# A nanobody against a DUF3820 family protein

The surface we are looking at is a stretch of helix with loops on either side, mixing aromatic rings with charged side chains. It belongs to a DUF3820 family protein from a Desulfobacteraceae bacterium, and a 126-residue nanobody covers it. All the structures and binding effects here come from computation, not from experiment.

Here is the target, possibly one domain of the full protein: MGGGDPMKMPYGKFKGQDIDKLPSGYLKWVAENFDESRGQGKAICKEADEEYQFREKTGTHFYEEMP

And here is the starting nanobody: EVQLVESGGGLVQAGDSLRLSCTASGRSVSDQLFAWFRQAPGKEREFVSVIQWFMGFTDYADSVRGRFSISADSAKNTVYLQMNSLKPEDTAVYYCAVARKVSLDDVYEEEDFDHWGQGTQVTVSS

Predicted starting complex, target first:
């Protein structure tokens, strides 16, 4: 979204990576499955959803390659 | 209908290993948060380990860290708990549990989980 430093994932396989650099499938999964009512989850879920929606509007989705 | 079925418990000697399994139906091992809790006689149910497969996230209670390992097979919709270097203090009924939403607060309480298995007994003799 706008200026300022993007939030980083605090856990999991993308720990330490900026949320706006994650694959779109992971962003969607986070937006759908993280608990928005507790802890960092609200902010993370919001940022993941905002980035996913931005990519919807701009056609810029990318996805993790399958092994 | 949500169903969690634990297996693999038994009677073993201190120092032995056991592997517990939890097969789920009605919930997704790949998408949802799964945990193991245990309850020793006369004690409250306590957190043991947690996994979120899609995130590649695992965590453990301090009392089992380094000895227990949680894993999952998403194709079989099954979560495992490998328990090594077992001690008499590990004697308990072990329960599998699932939560619909993922929370990563470092503290996992019984009320965070909405479905539970029947439990499997692990007894470690000295």

Numbering runs sequentially along each chain, without an antibody scheme. Initially, the binder's CDR1 touches target W29, CDR2 lies over target Y11, Y26 and W29, and CDR3 reaches from target Y11 to the stretch between W29 and R38. Each round makes replacements in the binder and compares the result with the baseline, our best design so far.

## 1. F54I

In the presence of F54I, predicted binding appears diminished. In the baseline, F54 of CDR2 rests against Y26 and W29 on the target's helix. Isoleucine stays hydrophobic but gives up the flat ring, which may matter against aromatic partners. The variant has no reliable pose to confirm that, and we keep the starting design.

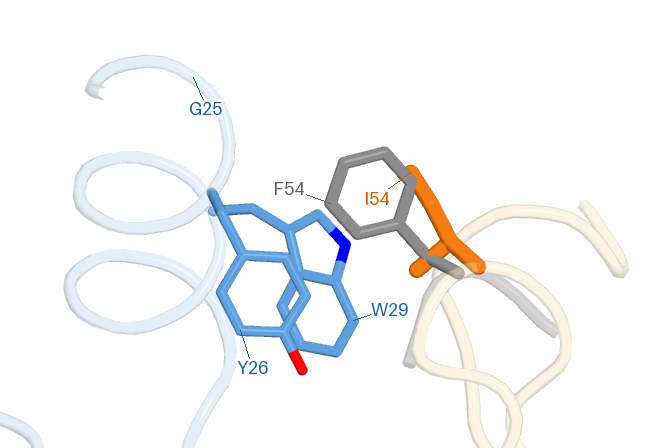
F54I laid onto the earlier design's pose near target Y26 and W29, with the old side chain gray, the new one orange and target residues blue. The close-ups each come from a single predicted structure, whose polar contacts are dashed; the text counts only contacts that most of the models share.

## 2. F54W and L104I

With F54W and L104I together, modelled binding goes down. Binder F54 normally meets target Y26 and W29, while L104 in CDR3 packs against target Y11 and hydrogen-bonds to it through the backbone. Tryptophan adds bulk and isoleucine moves a branch point, but the new pose is uncertain and we cannot separate their effects. Neither is kept.

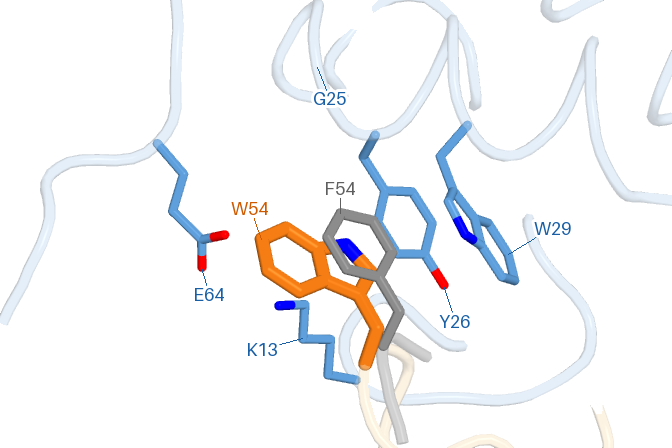
F54W laid onto the earlier design's pose, with target K13, Y26 and W29.

## 3. F54M and K101T

So here's the deal with F54M plus K101T: the variant is predicted to bind worse. Methionine removes the ring facing target Y26 and W29. Threonine shortens K101 in CDR3, which hydrogen-bonds to the backbone of target E32 and lies along N33 and D35. Either change could be costly, and no dependable pose emerges, so the baseline stands.

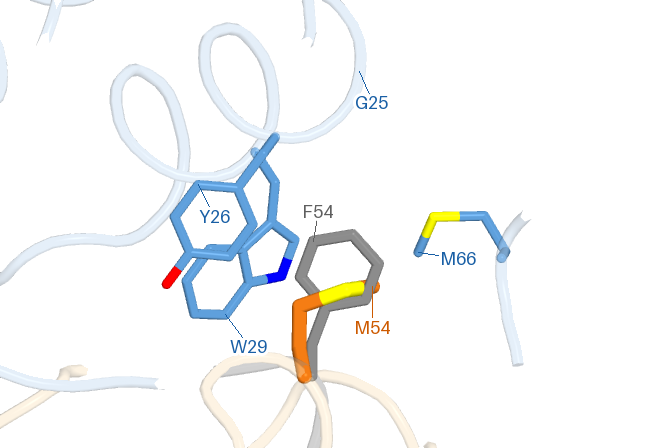
F54M beside target Y26, W29 and M66.

## 4. D106E

Next is D106E, probably indistinguishable from the baseline in predicted binding. D106, in CDR3, only grazes target Y11, so lengthening the acid plausibly disturbs little. The glutamate's placement is unresolved, and we stay with aspartate.

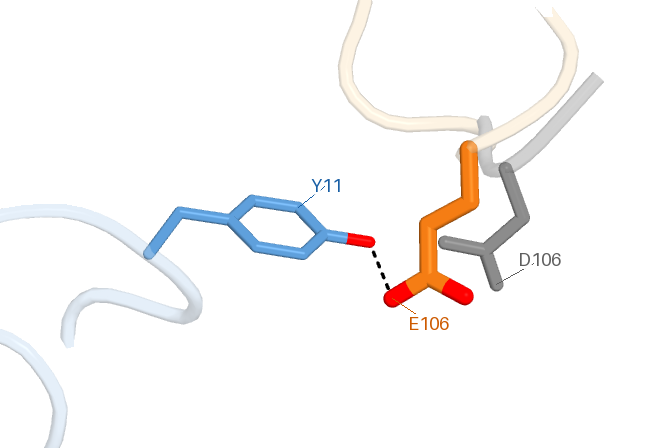
D106E near target Y11.

## 5. D106T

With D106T, computed binding appears unaffected. This time the side chain brushing target Y11 loses its charge altogether. The pose is again uncertain, but the two results suggest that this position contributes little. The baseline is unchanged.

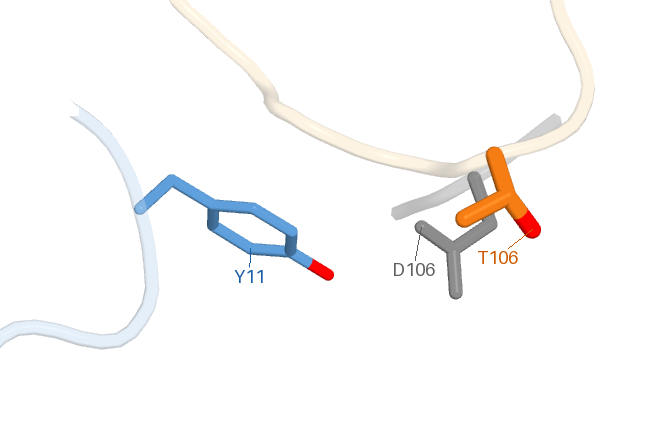
D106T near target Y11.

## 6. F54N

What happens with F54N is that predicted binding drops. A small polar amide replaces the ring and presumably covers target Y26 and W29 less well, although the model cannot place it with confidence. We keep phenylalanine.

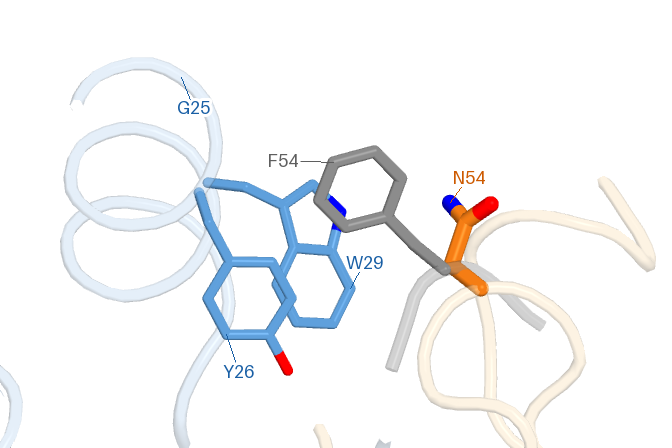
F54N alongside target G25, Y26 and W29.

## 7. F54E

Here's the story with F54E: it is expected to bind the target worse. Again we lose the ring, and a carboxylate would be costly to bury against target Y26 and W29. That is an inference, with no settled pose behind it. The replacement is dropped.

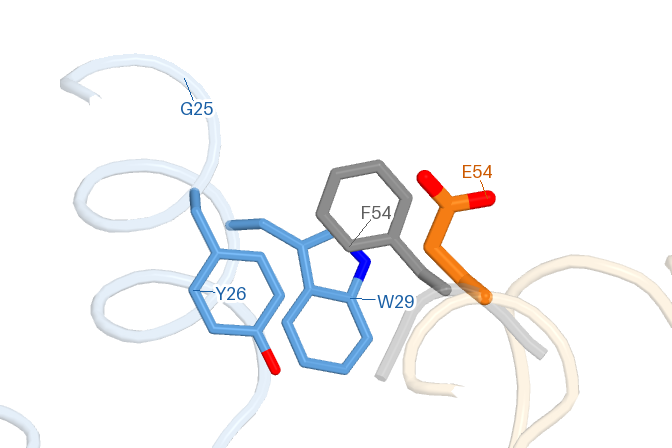
F54E alongside target G25, Y26 and W29.

## 8. V102M

Now V102M, probably looser than the baseline by prediction. V102 in CDR3 nestles against target W29 and F34, while its backbone hydrogen-bonds to the backbone of target N33 and D35. A long, flexible methionine may suit that close approach less well, though its pose remains unclear. Valine stays.

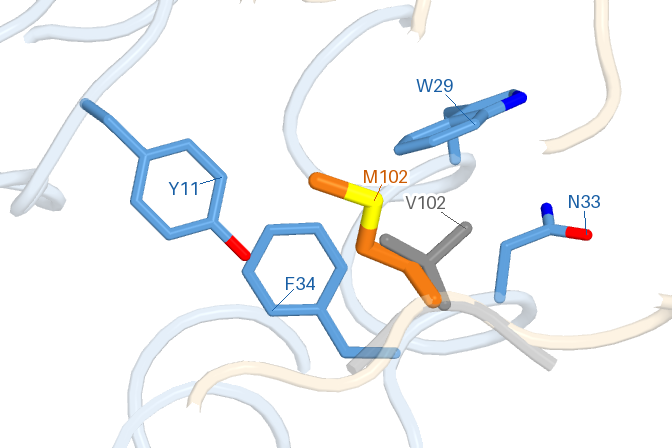
V102M among target Y11, W29, N33 and F34.

## 9. D31N and V102I

In the presence of D31N and V102I, modelled binding appears unchanged. In CDR1, N31 retains aspartate's hydrogen bond to target W29 and adds packing and a backbone hydrogen bond there. I102 reproduces valine's contacts. Elsewhere, binder F54 gains a backbone hydrogen bond to target K13, and binder L104 reaches target Q40. These extra contacts bring no evident advantage, so the baseline holds.

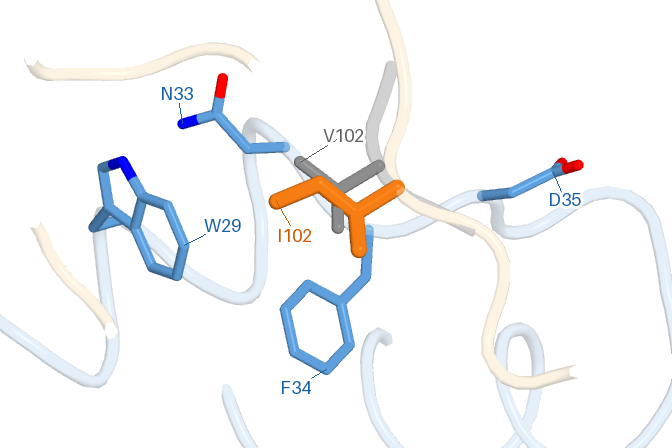
V102I with target W29, N33, F34 and D35.

## 10. A99R and L104I

With A99R and L104I, predicted binding goes up. A99 in CDR3 has no steady contact, whereas arginine reaches target D35 and forms a salt bridge, despite the positive target R38 nearby. I104 preserves leucine's contacts with target Y11 and also meets F34. Both changes could help, and this round cannot divide the credit. The pair enters the baseline.

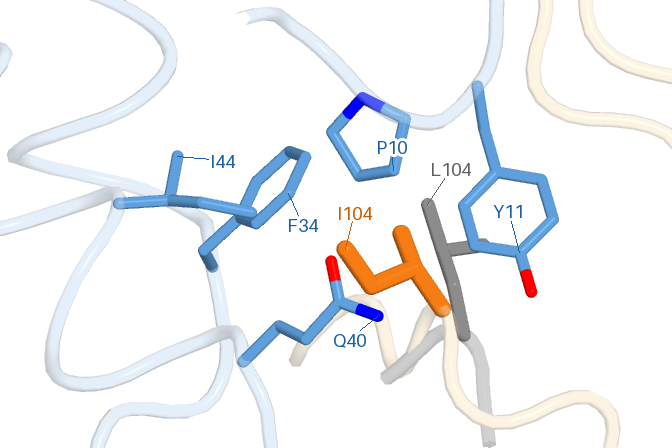
L104I among target Y11, F34, Q40 and I44.

## 11. F54L

As for the F54L variant, it is predicted to bind far worse. Even hydrophobic leucine fails to stand in against target Y26 and W29. The pose is unreliable, but all the results at this position fit a preference for phenylalanine's particular size and flat shape. We leave F54 in place.

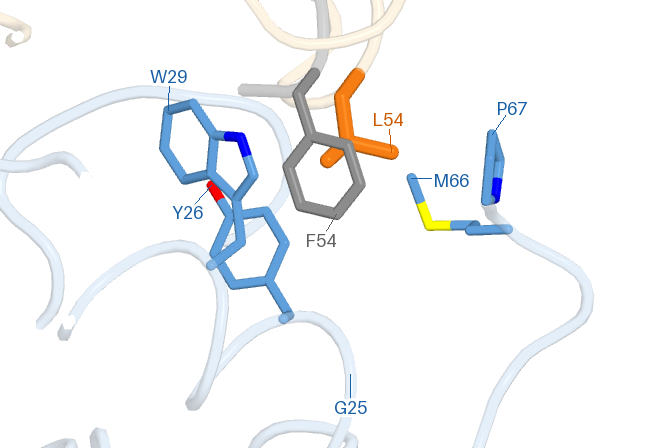
F54L near target Y26, W29, M66 and P67.

## 12. K101I

Take K101I: probably far looser than the baseline, the computation says. Lysine lays its chain along target N33 and D35 and hydrogen-bonds to the E32 backbone. Isoleucine has neither the reach nor the amino group, and loses a positive charge beside acidic residues. That is a likely explanation, though we lack a trustworthy pose. Lysine stays.

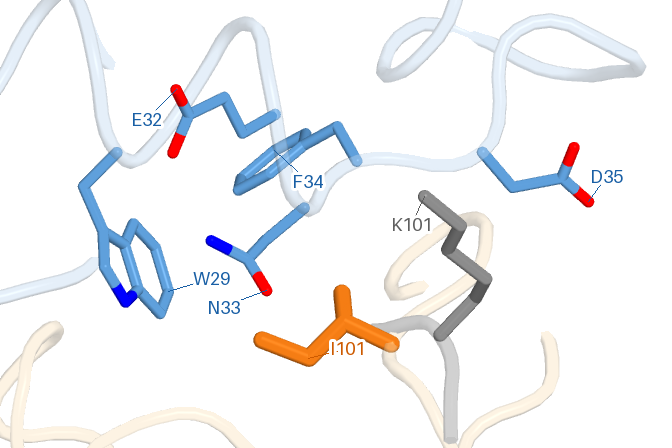
K101I beside target E32, N33 and D35.

## 13. S30M and R99H

With S30M and R99H present, predicted binding appears sharply diminished. S30 in CDR1 only skims target W29, while binder R99 forms the salt bridge to target D35. Histidine, shorter and mostly neutral, is unlikely to sustain that bridge. But the pose is undetermined and methionine may also contribute. Both are discarded.

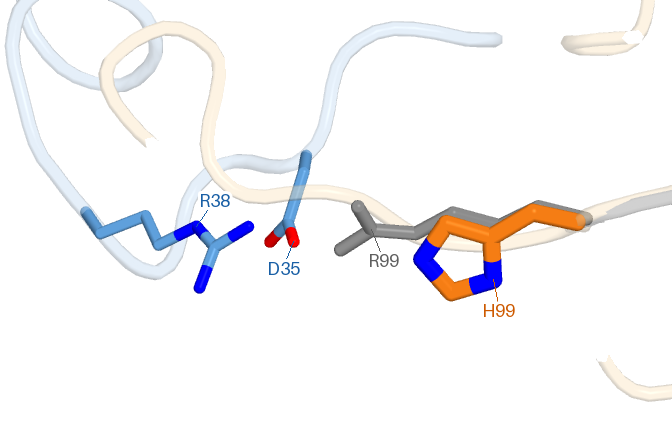
R99H laid onto the earlier design's pose, with target D35 and R38.

## 14. R99Y and D105Y

What happens with R99Y and D105Y is that modelled binding falls steeply. Tyrosine at 99 cannot form a salt bridge with target D35. D105 in CDR3, initially paired with target R38, by now hardly touches it. Losing R99 is the common thread with the previous round, but neither round isolates it or gives a firm pose. The baseline stays.

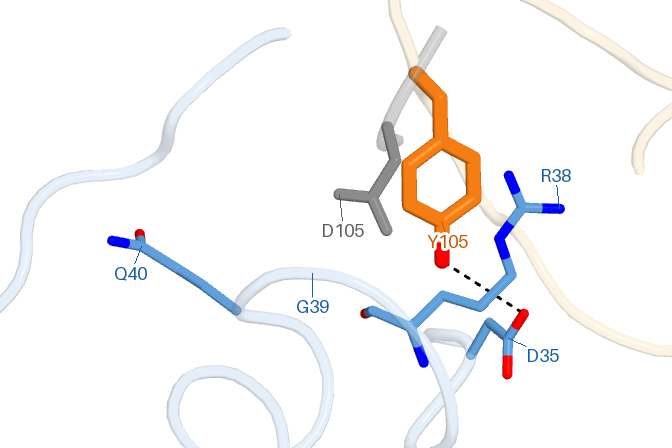
D105Y near target D35, R38 and Q40.

## 15. G56E

Here's the deal with G56E: it is predicted to bind the target better. G56 in CDR2 makes only glancing contact with target G12 and K13. Glutamate supplies a side chain that lies against K13 and forms a salt bridge with it. That charge pairing probably explains the gain, and E56 joins the baseline.

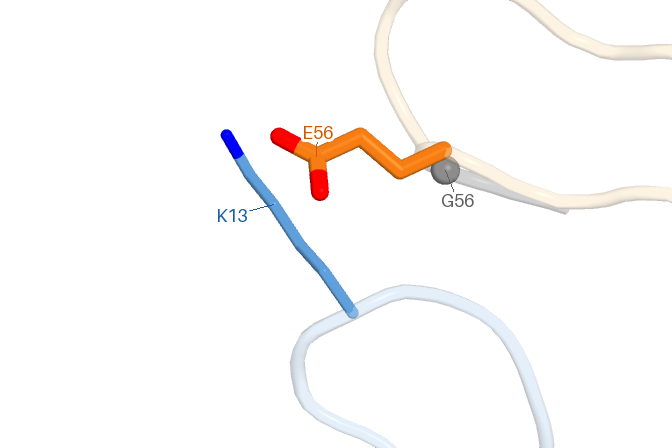
G56E with target K13.

## 16. V102G

Now consider V102G, probably much looser than the baseline in the model. Valine here packs against target F34 and pairs its backbone with target N33 and D35. Glycine removes the packing surface and may make that backbone too flexible, although no clear pose shows this. We retain valine.

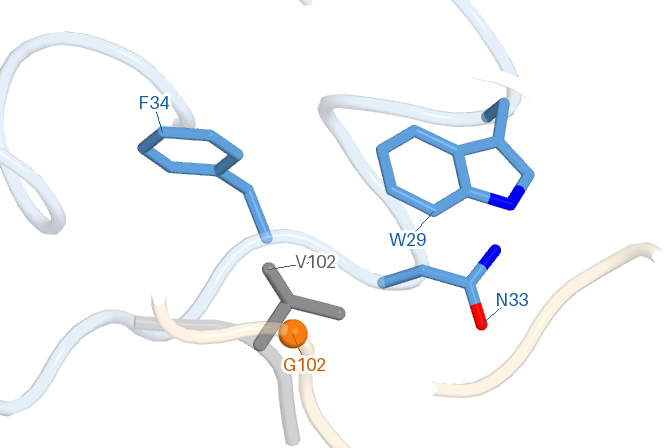
V102G near target W29, N33 and F34.

## 17. F57V

In the presence of F57V, computed binding appears greatly diminished. F57 in CDR2 leans on target Y11, and valine still touches Y11, along with G12. Binder Y108 gains a hydrogen bond to target Y11, while binder V102 loses its packing on target F34. Perhaps the smaller residue shifts the fit, but these contacts do not readily explain so large a loss. F57 stays.

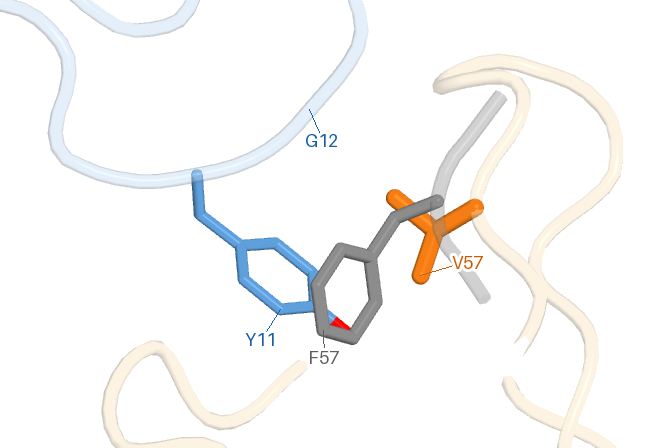
F57V beside target Y11 and G12.

## 18. V102F

With V102F, predicted binding goes down. Phenylalanine keeps valine's backbone hydrogen bonds and its packing on target F34, and adds target Y11, so the contacts alone do not explain the result. Methionine, glycine and phenylalanine all fare worse here, while isoleucine is tolerated alongside D31N, suggesting a need for a compact, beta-branched side chain. The baseline holds.

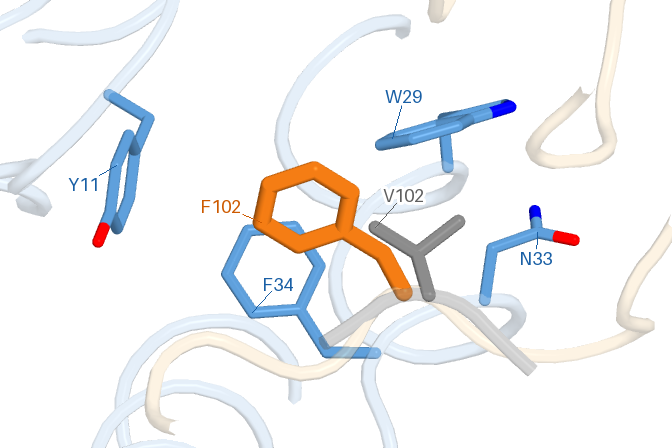
V102F among target Y11, W29, N33 and F34.

## 19. S103F

And the S103F variant is expected to bind the target better. S103 in CDR3 scarcely reaches target D35 and R38, whereas phenylalanine packs against R38, plausibly through a cation–π interaction. The gain comes even though binder F57 loses its packing on target Y11, and binder K101 its packing on target F34. We carry F103 forward.

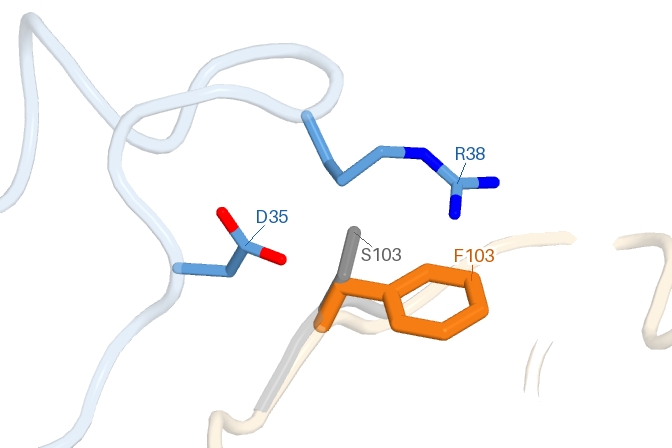
S103F with target D35 and R38.

## What this target wants

The best design combines A99R, L104I, G56E and S103F, and its sequence is: EVQLVESGGGLVQAGDSLRLSCTASGRSVSDQLFAWFRQAPGKEREFVSVIQWFMEFTDYADSVRGRFSISADSAKNTVYLQMNSLKPEDTAVYYCAVRRKVFIDDVYEEEDFDHWGQGTQVTVSS

It is predicted to bind far better than the starting nanobody, with moderate confidence in the modelled interface.

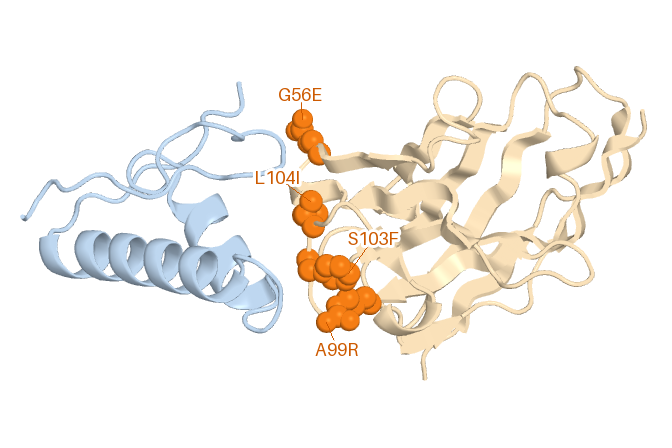
The final complex, with the target pale blue, the binder pale orange and the side chains that differ from the start as orange spheres.

The predictions favor a close fit over the target's aromatic residues. That means phenylalanine at binder position 54, against Y26 and W29, and a compact, branched residue at 102, against F34, with its backbone paired to N33 and D35. Binder M55 and I104 cover target Y11, and binder D31 and Q52 meet target W29, though none is tested alone. Phenylalanine is preferred over valine at 57, for reasons that remain unclear.

Around that core, the predictions favor partners for the target's charged residues: glutamate at 56 for K13, lysine at 101 beside E32 and D35, and an aromatic ring at 103 against R38, which also pairs with binder D112. Arginine at 99 complements target D35, although its benefit is never isolated.

They argue against replacing F54, shrinking F57, putting glycine or a long or bulky residue at 102, and giving up the positive side chains at 99 and 101. Position 106 appears to offer little, and adding contacts does not by itself improve predicted binding.